# Swapping side chains on a minibinder for a DoxX-like protein

The target is a DoxX-like protein from Mycobacteriales.

Target sequence: MTVVGKRRGKKVAAVEKVVAGVASKNPTVIAVKTADSVLPRIIGFGIAGTGVAHFVRPELFESITKPAFPENTREWIYANGATETVIGLAIANRPTRLFGLVGLVGYVGFLGSRIASA

Starting binder: LEELLSLIKKLLTTDDPKKKAKYFIAVAAAAVVVTIKNDDDDDGEELKEALAPIAETFIERLLN

This is the structural model for those sequences.
């Protein structure tokens, strides 16, 4: 288990993961466990939960997905659900949060382009 | 934060599928901004500073 033991202070210097991964300098484990704002974690799990909901109740997402994806809507519901689940979990997970944020911007841009073209 | 909550409320209360889709995307974009502003890490700050304006632009384009 990643060591998340905690001492806390408010406004602890946050530990950040370098998303570039292949770059020479990866996130050094800054031993100081930051007192995370719970808000990014809540948002990440909320997005992931929304993604999972696509698989559990896809009928709820047909009306929202159809305008952007009028053909193969059900397949796009599932694809979007998988995408959102991965992105949400990445955002909820501190070391991958930046990667998840990049993915979410790309996903929003993709969906926005589809909505604008519809 | 208040903007994100407002967008979520609009998403949940709107029945028009096309507006619902726009609010859904706007909520996702606002989530980017809120997460960046509440993530105090120094790592990747340049990228976060670039992503926040992009996400805010998406919100404006979708709602206007």
């Amino acid at each position: 288990m990643t060591v998340v033991g905690k001492r806390r202070g408010k406004k602890v210097a946050a530990v950040e993961k370098v998303v570039a991964g292949v770059a020479s300098k990866n996130p050094t484990v800054i031993a100081v466990k930051t007192a995370d704002s719970v808000l990014p974690r809540i948002i990440g799990f909320g997005i992931a939960g929304t993604g999972v909901a696509h698989f559990v109740r896809p009928e709820l997402f047909e009306s929202i997905t159809k305008p952007a994806f009028p053909e193969n809507t059900r397949e796009w519901i599932y694809a979007n659900g998988a995408t959102e689940t991965v992105i949400g979990l990445a955002i909820a997970n501190r070391p991958t949060r930046l990667f998840g944020l990049v993915g979410l911007v790309g996903y929003v841009g993709f969906l926005g382009s589809r909505i604008a073209s519809a | 934060l208040e903007e994100l909550l407002s967008l979520i409320k609009k998403l949940l209360t709107t029945d028009d599928p096309k507006k619902k889709a726009k609010y859904f995307i706007a909520v996702a974009a606002a989530a980017v901004v809120v997460t960046i502003k509440n993530d105090d890490d120094d790592d990747g700050e340049e990228l976060k500073e670039a992503l926040a304006p992009i996400a805010e632009t998406f919100i404006e384009r979708l709602l206007n």

All structures here are predicted, and every effect on binding is computed from them rather than measured.

## N38T, D42N

The starting binder is the first reference for comparison. Its N38, in helix 2, touches target L39 and P40, while loop residue D42 has no lasting partner. What do N38T and D42N change?

Predicted affinity holds about level, and the reference stays. T38 keeps both contacts, suggesting that either small polar side chain fits.

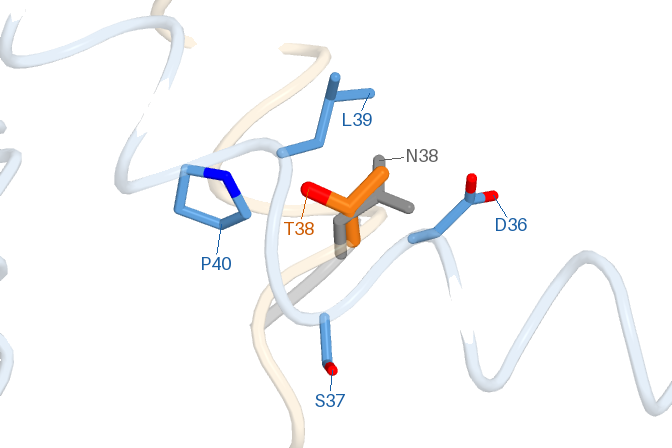
N38T near target L39 and P40, with the old side chain gray, the new one orange and target residues blue. The close-ups each come from a single predicted structure, whose polar contacts are dashed; the text counts only contacts that most of the models share.

## I25M, A31Y, D41Y, D43V

In helix 2, I25 meets target V108 and L111, and A31 grazes target I43, I47 and L104. In the following loop, D41 forms a salt bridge with target R94, and D43 is free. How do I25M, A31Y, D41Y and D43V fare?

They are computed to be highly unfavorable. The binder cannot be placed reliably, so its new contacts are unknown. Tyrosine may be too large for position 31.

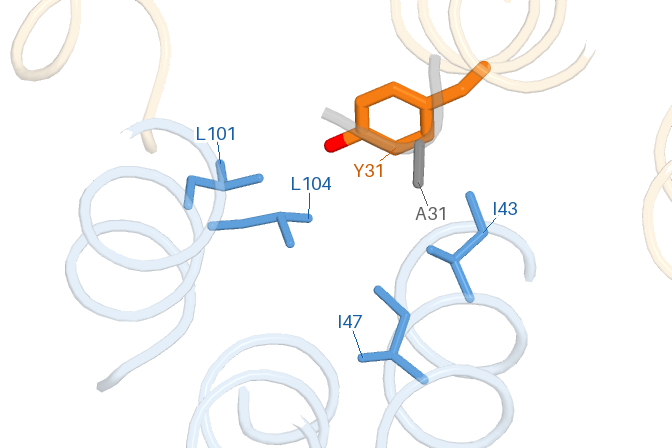
A31Y, overlaid on the earlier pose, with target I43, I47 and L104.

## P17Y, D41H

P17, in helix 2, rests against target S63, and D41 pairs with target R94. What follows from P17Y and D41H?

This design is far inferior by the score, and its placement is uncertain. Losing the charge pair or disturbing the start of the helix could be responsible.

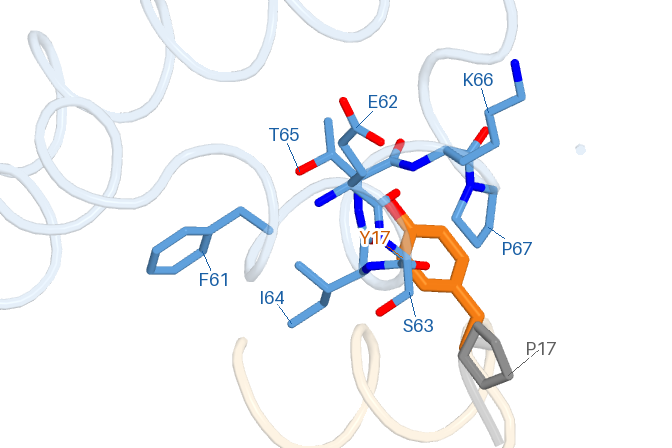
P17Y, overlaid on the earlier pose, with target F61 through P67.

## A28Q, D40P

A28, midway along helix 2, only brushes target L104 and V108, and loop residue D40 lacks a regular contact. What do A28Q and D40P do?

Predicted affinity increases, making this the reference. Q28 hydrogen-bonds to target E84 and lies against L104, while binder P40 meets target D36. Binder K22 and F58 also gain target I115 and V105, respectively. Glutamine's reach plausibly helps, though proline may also stiffen the loop.

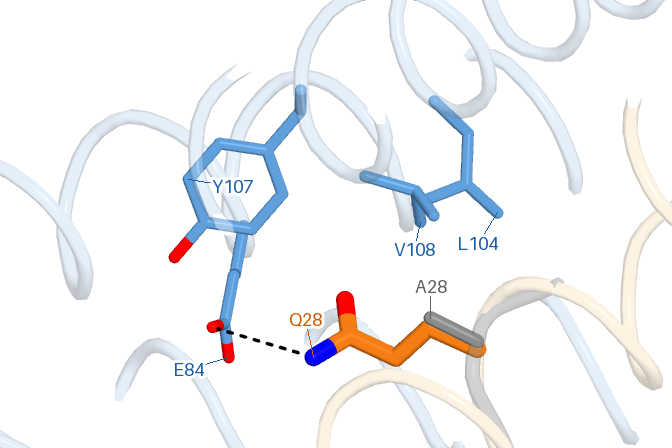
A28Q with target E84, L104, Y107 and V108.

## K20Y, D41W

K20, in helix 2, contacts target I64, and D41 still pairs with target R94. How does the complex respond to K20Y and D41W?

The modelled interaction gets weaker. Both aromatics touch the same partners, but the salt bridge disappears and binder P40 leaves target D36. Packing against arginine may be a poor substitute for pairing with its charge.

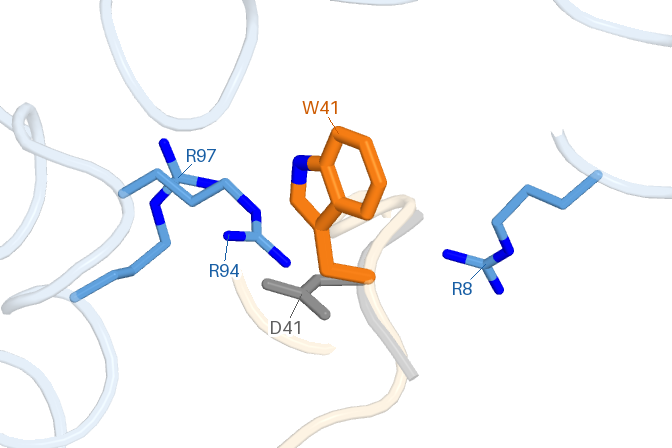
D41W with target R8, R94 and R97.

## K20T, P40E, D41E, F58A

Binder K20, P40 and D41 meet target I64, D36 and R94, respectively. F58, in helix 3, covers target V105, V108 and G109. What comes of K20T, P40E, D41E and F58A?

They are predicted to destabilize the complex. T20 keeps its contact and E41 its salt bridge, but E40 sits beside the negative target D36, and A58 scarcely reaches target V108. Repulsion and lost packing are both likely costs.

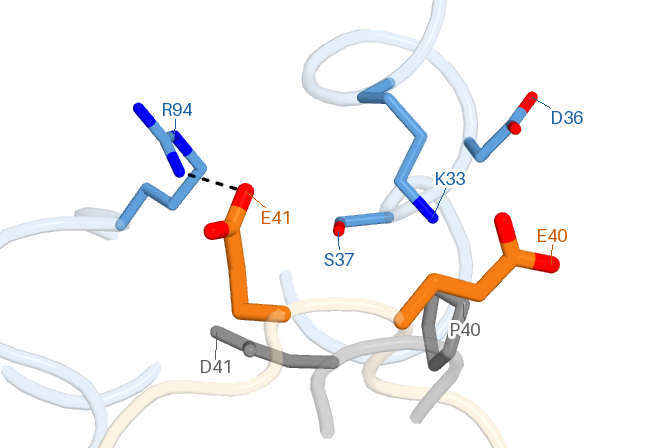
P40E and D41E with target K33, D36, S37 and R94.

## V34L, I54V

V34, in helix 2, lies against target L39 and I43, while I54, in helix 3, skims target V105. Do V34L and I54V matter?

The design is comparable by the score, so the reference stands. Contacts are unchanged, suggesting tolerance for modest changes in hydrophobic size.

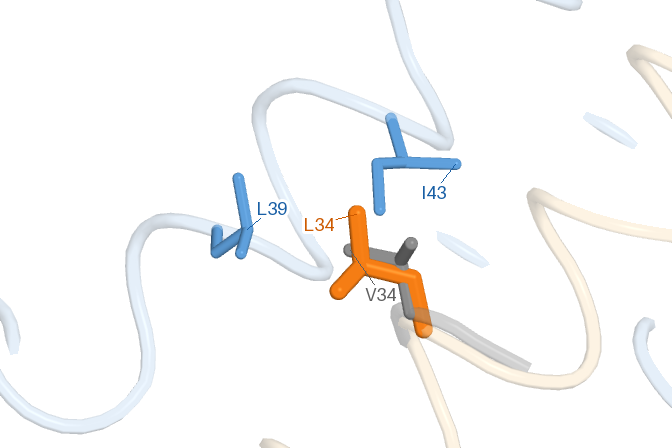
V34L with target L39 and I43.

## V34T, T35V, I54T, F58M

T35, in helix 2, touches target P40, R97 and L101, and binder V34, I54 and F58 sit as described above. What happens with V34T, T35V, I54T and F58M?

The set is computed to be favorable and enters the reference. V35 adds target I43 and I91, while the other three keep their partners. Replacing a hydroxyl with a methyl probably suits this largely nonpolar pocket, although that swap is not tested alone.

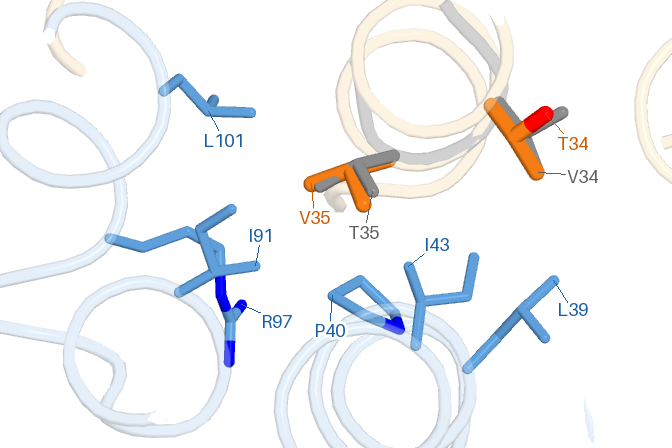
T35V and V34T with target L39, P40, I43, I91, R97 and L101.

## T34V, M58F

T34 contacts target L39 and I43, and M58 spans target V105, V108 and G109. What if T34V and M58F restore the original residues?

Predicted affinity decreases. The partners stay the same, so contacts offer no explanation. Still, at least one of T34 and M58 appears to contribute.

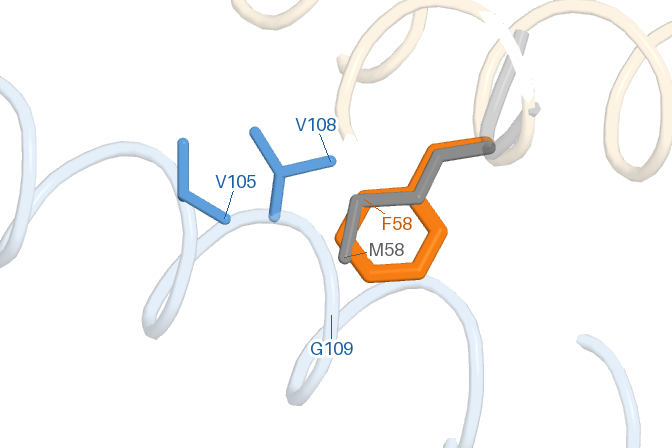
M58F with target V105, V108 and G109.

## V32M, T34M

Along helix 2, V32 faces target L104 and V105, and T34 faces target L39 and I43. What is the effect of V32M and T34M?

The modelled interaction becomes much weaker. Both methionines keep those partners and binder I36 gains target L101, but binder Q28, L51 and M58 lose target L104, V102 and V105, respectively. The longer chains may wedge the helices apart.

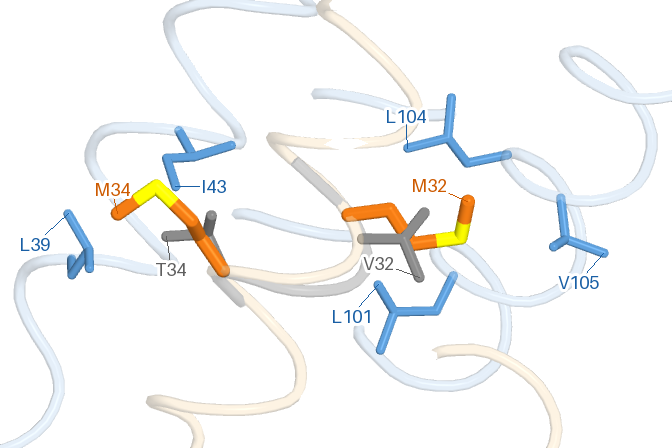
V32M and T34M with target L39, I43, L104 and V105.

## K22L, F24I, D41Y, L47M

In helix 2, K22 touches target I115, and F24 touches target T50, I64 and E84. D41 pairs with target R94, and L47, in helix 3, meets target L98 and V102. Where do K22L, F24I, D41Y and L47M lead?

The result is inferior by the score. L22 and M47 hold their contacts, but I24 retains only target I64, and binder K18 loses a hydrogen bond to the target A118 backbone. Y41 leans on target R94, whose salt bridge passes to binder D43. Losing the broad ring at 24 is one plausible cost.

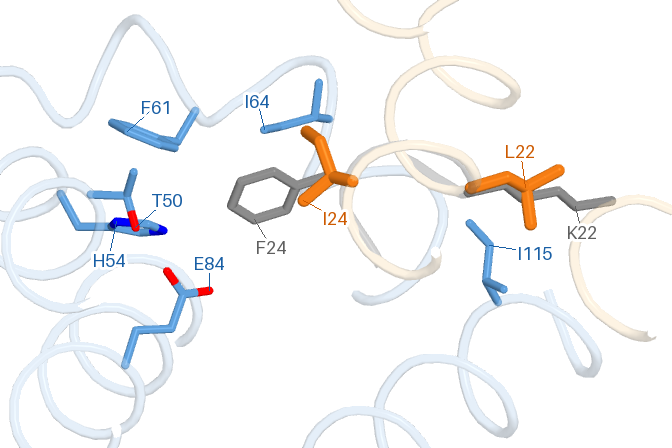
F24I and K22L with target T50, I64, E84 and I115.

## T14E, F24Y

Loop residue T14 has no persistent partner, and F24 lies against target T50, I64 and E84. How do T14E and F24Y perform?

They are predicted to stabilize the complex and are carried forward. Y24 preserves the ring's contacts and hydrogen-bonds to target E84, while binder Q28 gains target Y107. Since E14 remains free, the new hydroxyl is the likelier cause.

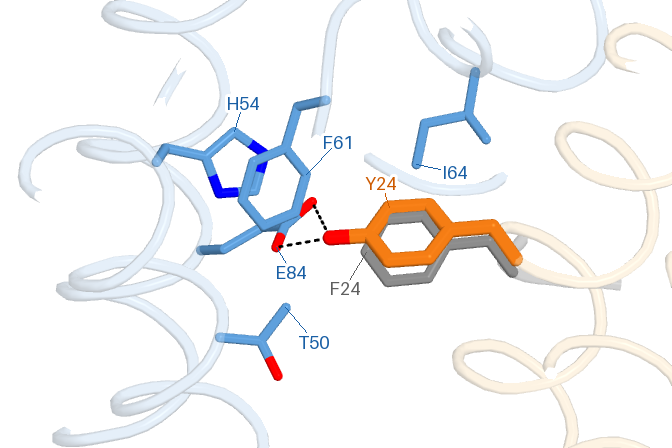
F24Y with target T50, F61, I64 and E84.

## T34Q, V35M, D39E, K48I

T34 and V35 share target I43, loop residue D39 forms a salt bridge with target R97, and K48, in helix 3, touches target L98. What results from T34Q, V35M, D39E and K48I?

Predicted affinity decreases sharply. Q34 loses target I43, M35 loses target R97, and E39 trades its salt bridge for a hydrogen bond to target S37. I48 keeps its partner, but several contacts elsewhere vanish. Longer side chains may unseat the end of helix 2.

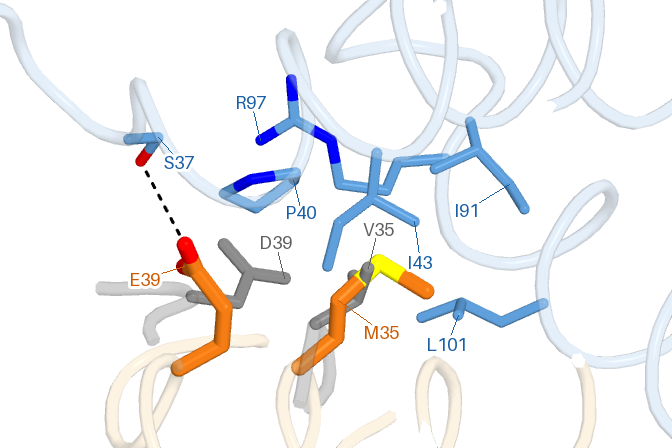
V35M and D39E with target S37, P40, I43 and R97.

## L11Y, M58Q

L11, in helix 1, makes no consistent contact, while M58 covers target V105, V108 and G109. What do L11Y and M58Q bring?

The modelled interaction gets stronger, giving a new reference. Y11 reaches target I64, and Q58 hydrogen-bonds to the target V105 backbone while still touching V108. Binder K18 and Y24 gain target A118 and F61, respectively. The added packing, the amide's bond or both could account for this.

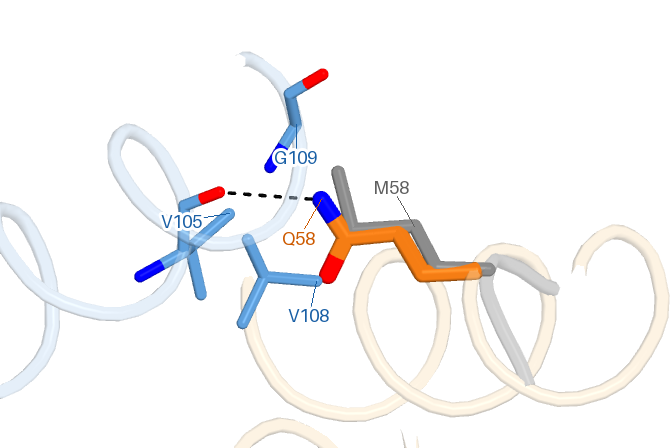
M58Q with target V105, V108 and G109.

## P53D, T57R

Neither P53 nor T57, both in helix 3, holds a contact with the target. Do P53D and T57R make a difference?

The design is superior by the score and becomes the reference. Neither new residue engages the target. Binder T54 gains target V105, while binder L47 and K48 lose target V102 and L98, respectively. These contacts explain little, but removing proline may steady the helix, as might a D53–R57 charge pair.

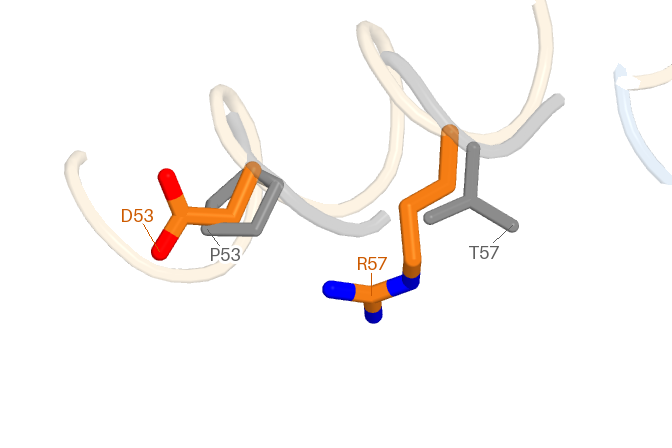
P53D and T57R, with no target residue near enough to draw.

## I25Y, L62R

I25 nestles among target V108, L111 and I115, and L62, in helix 3, grazes target G112 and I115. How do I25Y and L62R turn out?

They are predicted to destabilize the complex greatly. Y25 hydrogen-bonds to the target I64 backbone but leaves V108, and R62 meets target G112. Despite gains elsewhere, binder K18, K22 and A29 lose contacts, suggesting that the added bulk shifts helix 2.

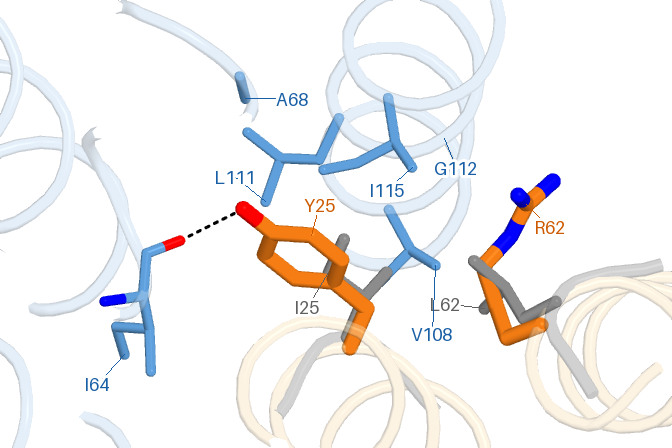
I25Y and L62R with target I64, V108, L111, G112 and I115.

## Y24F, Q58F

Y24 hydrogen-bonds to target E84, and Q58 to the target V105 backbone. What happens under Y24F and Q58F?

The pair is computed to be unfavorable. F24 keeps the ring's packing and F58 touches target V108 and G109, but both hydrogen bonds go, along with contacts from binder K18 and A29. At least one of these polar groups probably matters.

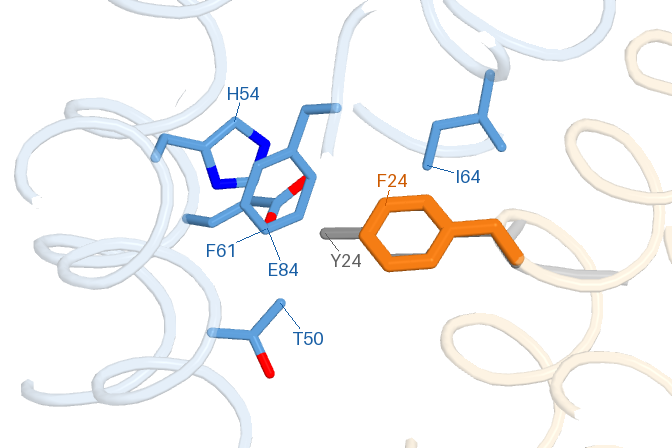
Y24F with target T50, F61, I64 and E84.

## What this target wants from a binder

The best design is the reference that emerges from P53D and T57R, and it is far superior to the start by the score.

Final sequence: LEELLSLIKKYLTEDDPKKKAKYYIAVQAAAVVTVIKNDPDDDGEELKEALADTAERQIERLLN

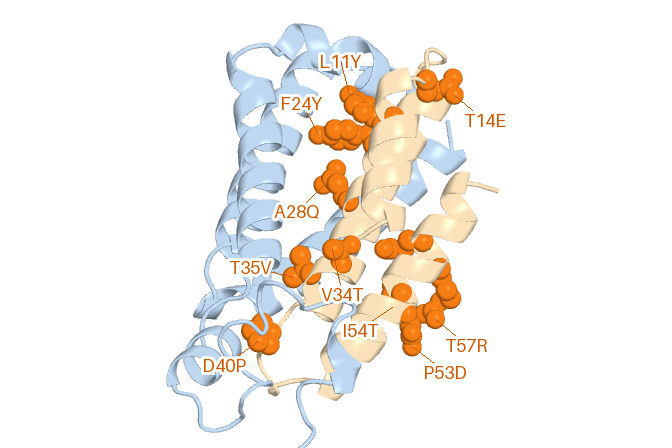
The final complex, with the target pale blue, the binder pale orange and side chains that differ from the start as orange spheres.

The predictions favor an interface carried by binder helix 2, with compact hydrophobic I25, V32 and V35 against the target's nonpolar helices, a small residue such as threonine at 34, and support from Y11 and L51. They also favor polar groups with a partner in reach: Y24 and Q28 for target E84, Q58 for the target V105 backbone, and D39 and D41 for target R97 and R94. Helix 3 may benefit from having no proline at 53.

The predictions argue against bulky replacements at binder positions 25, 31, 32 and 35, and against methionine or glutamine at 34. Removing the ring at 24 or the acid at 41, shrinking 58 to alanine, and placing glutamate beside target D36 also look risky. Because the swaps come in groups, each preference remains an inference.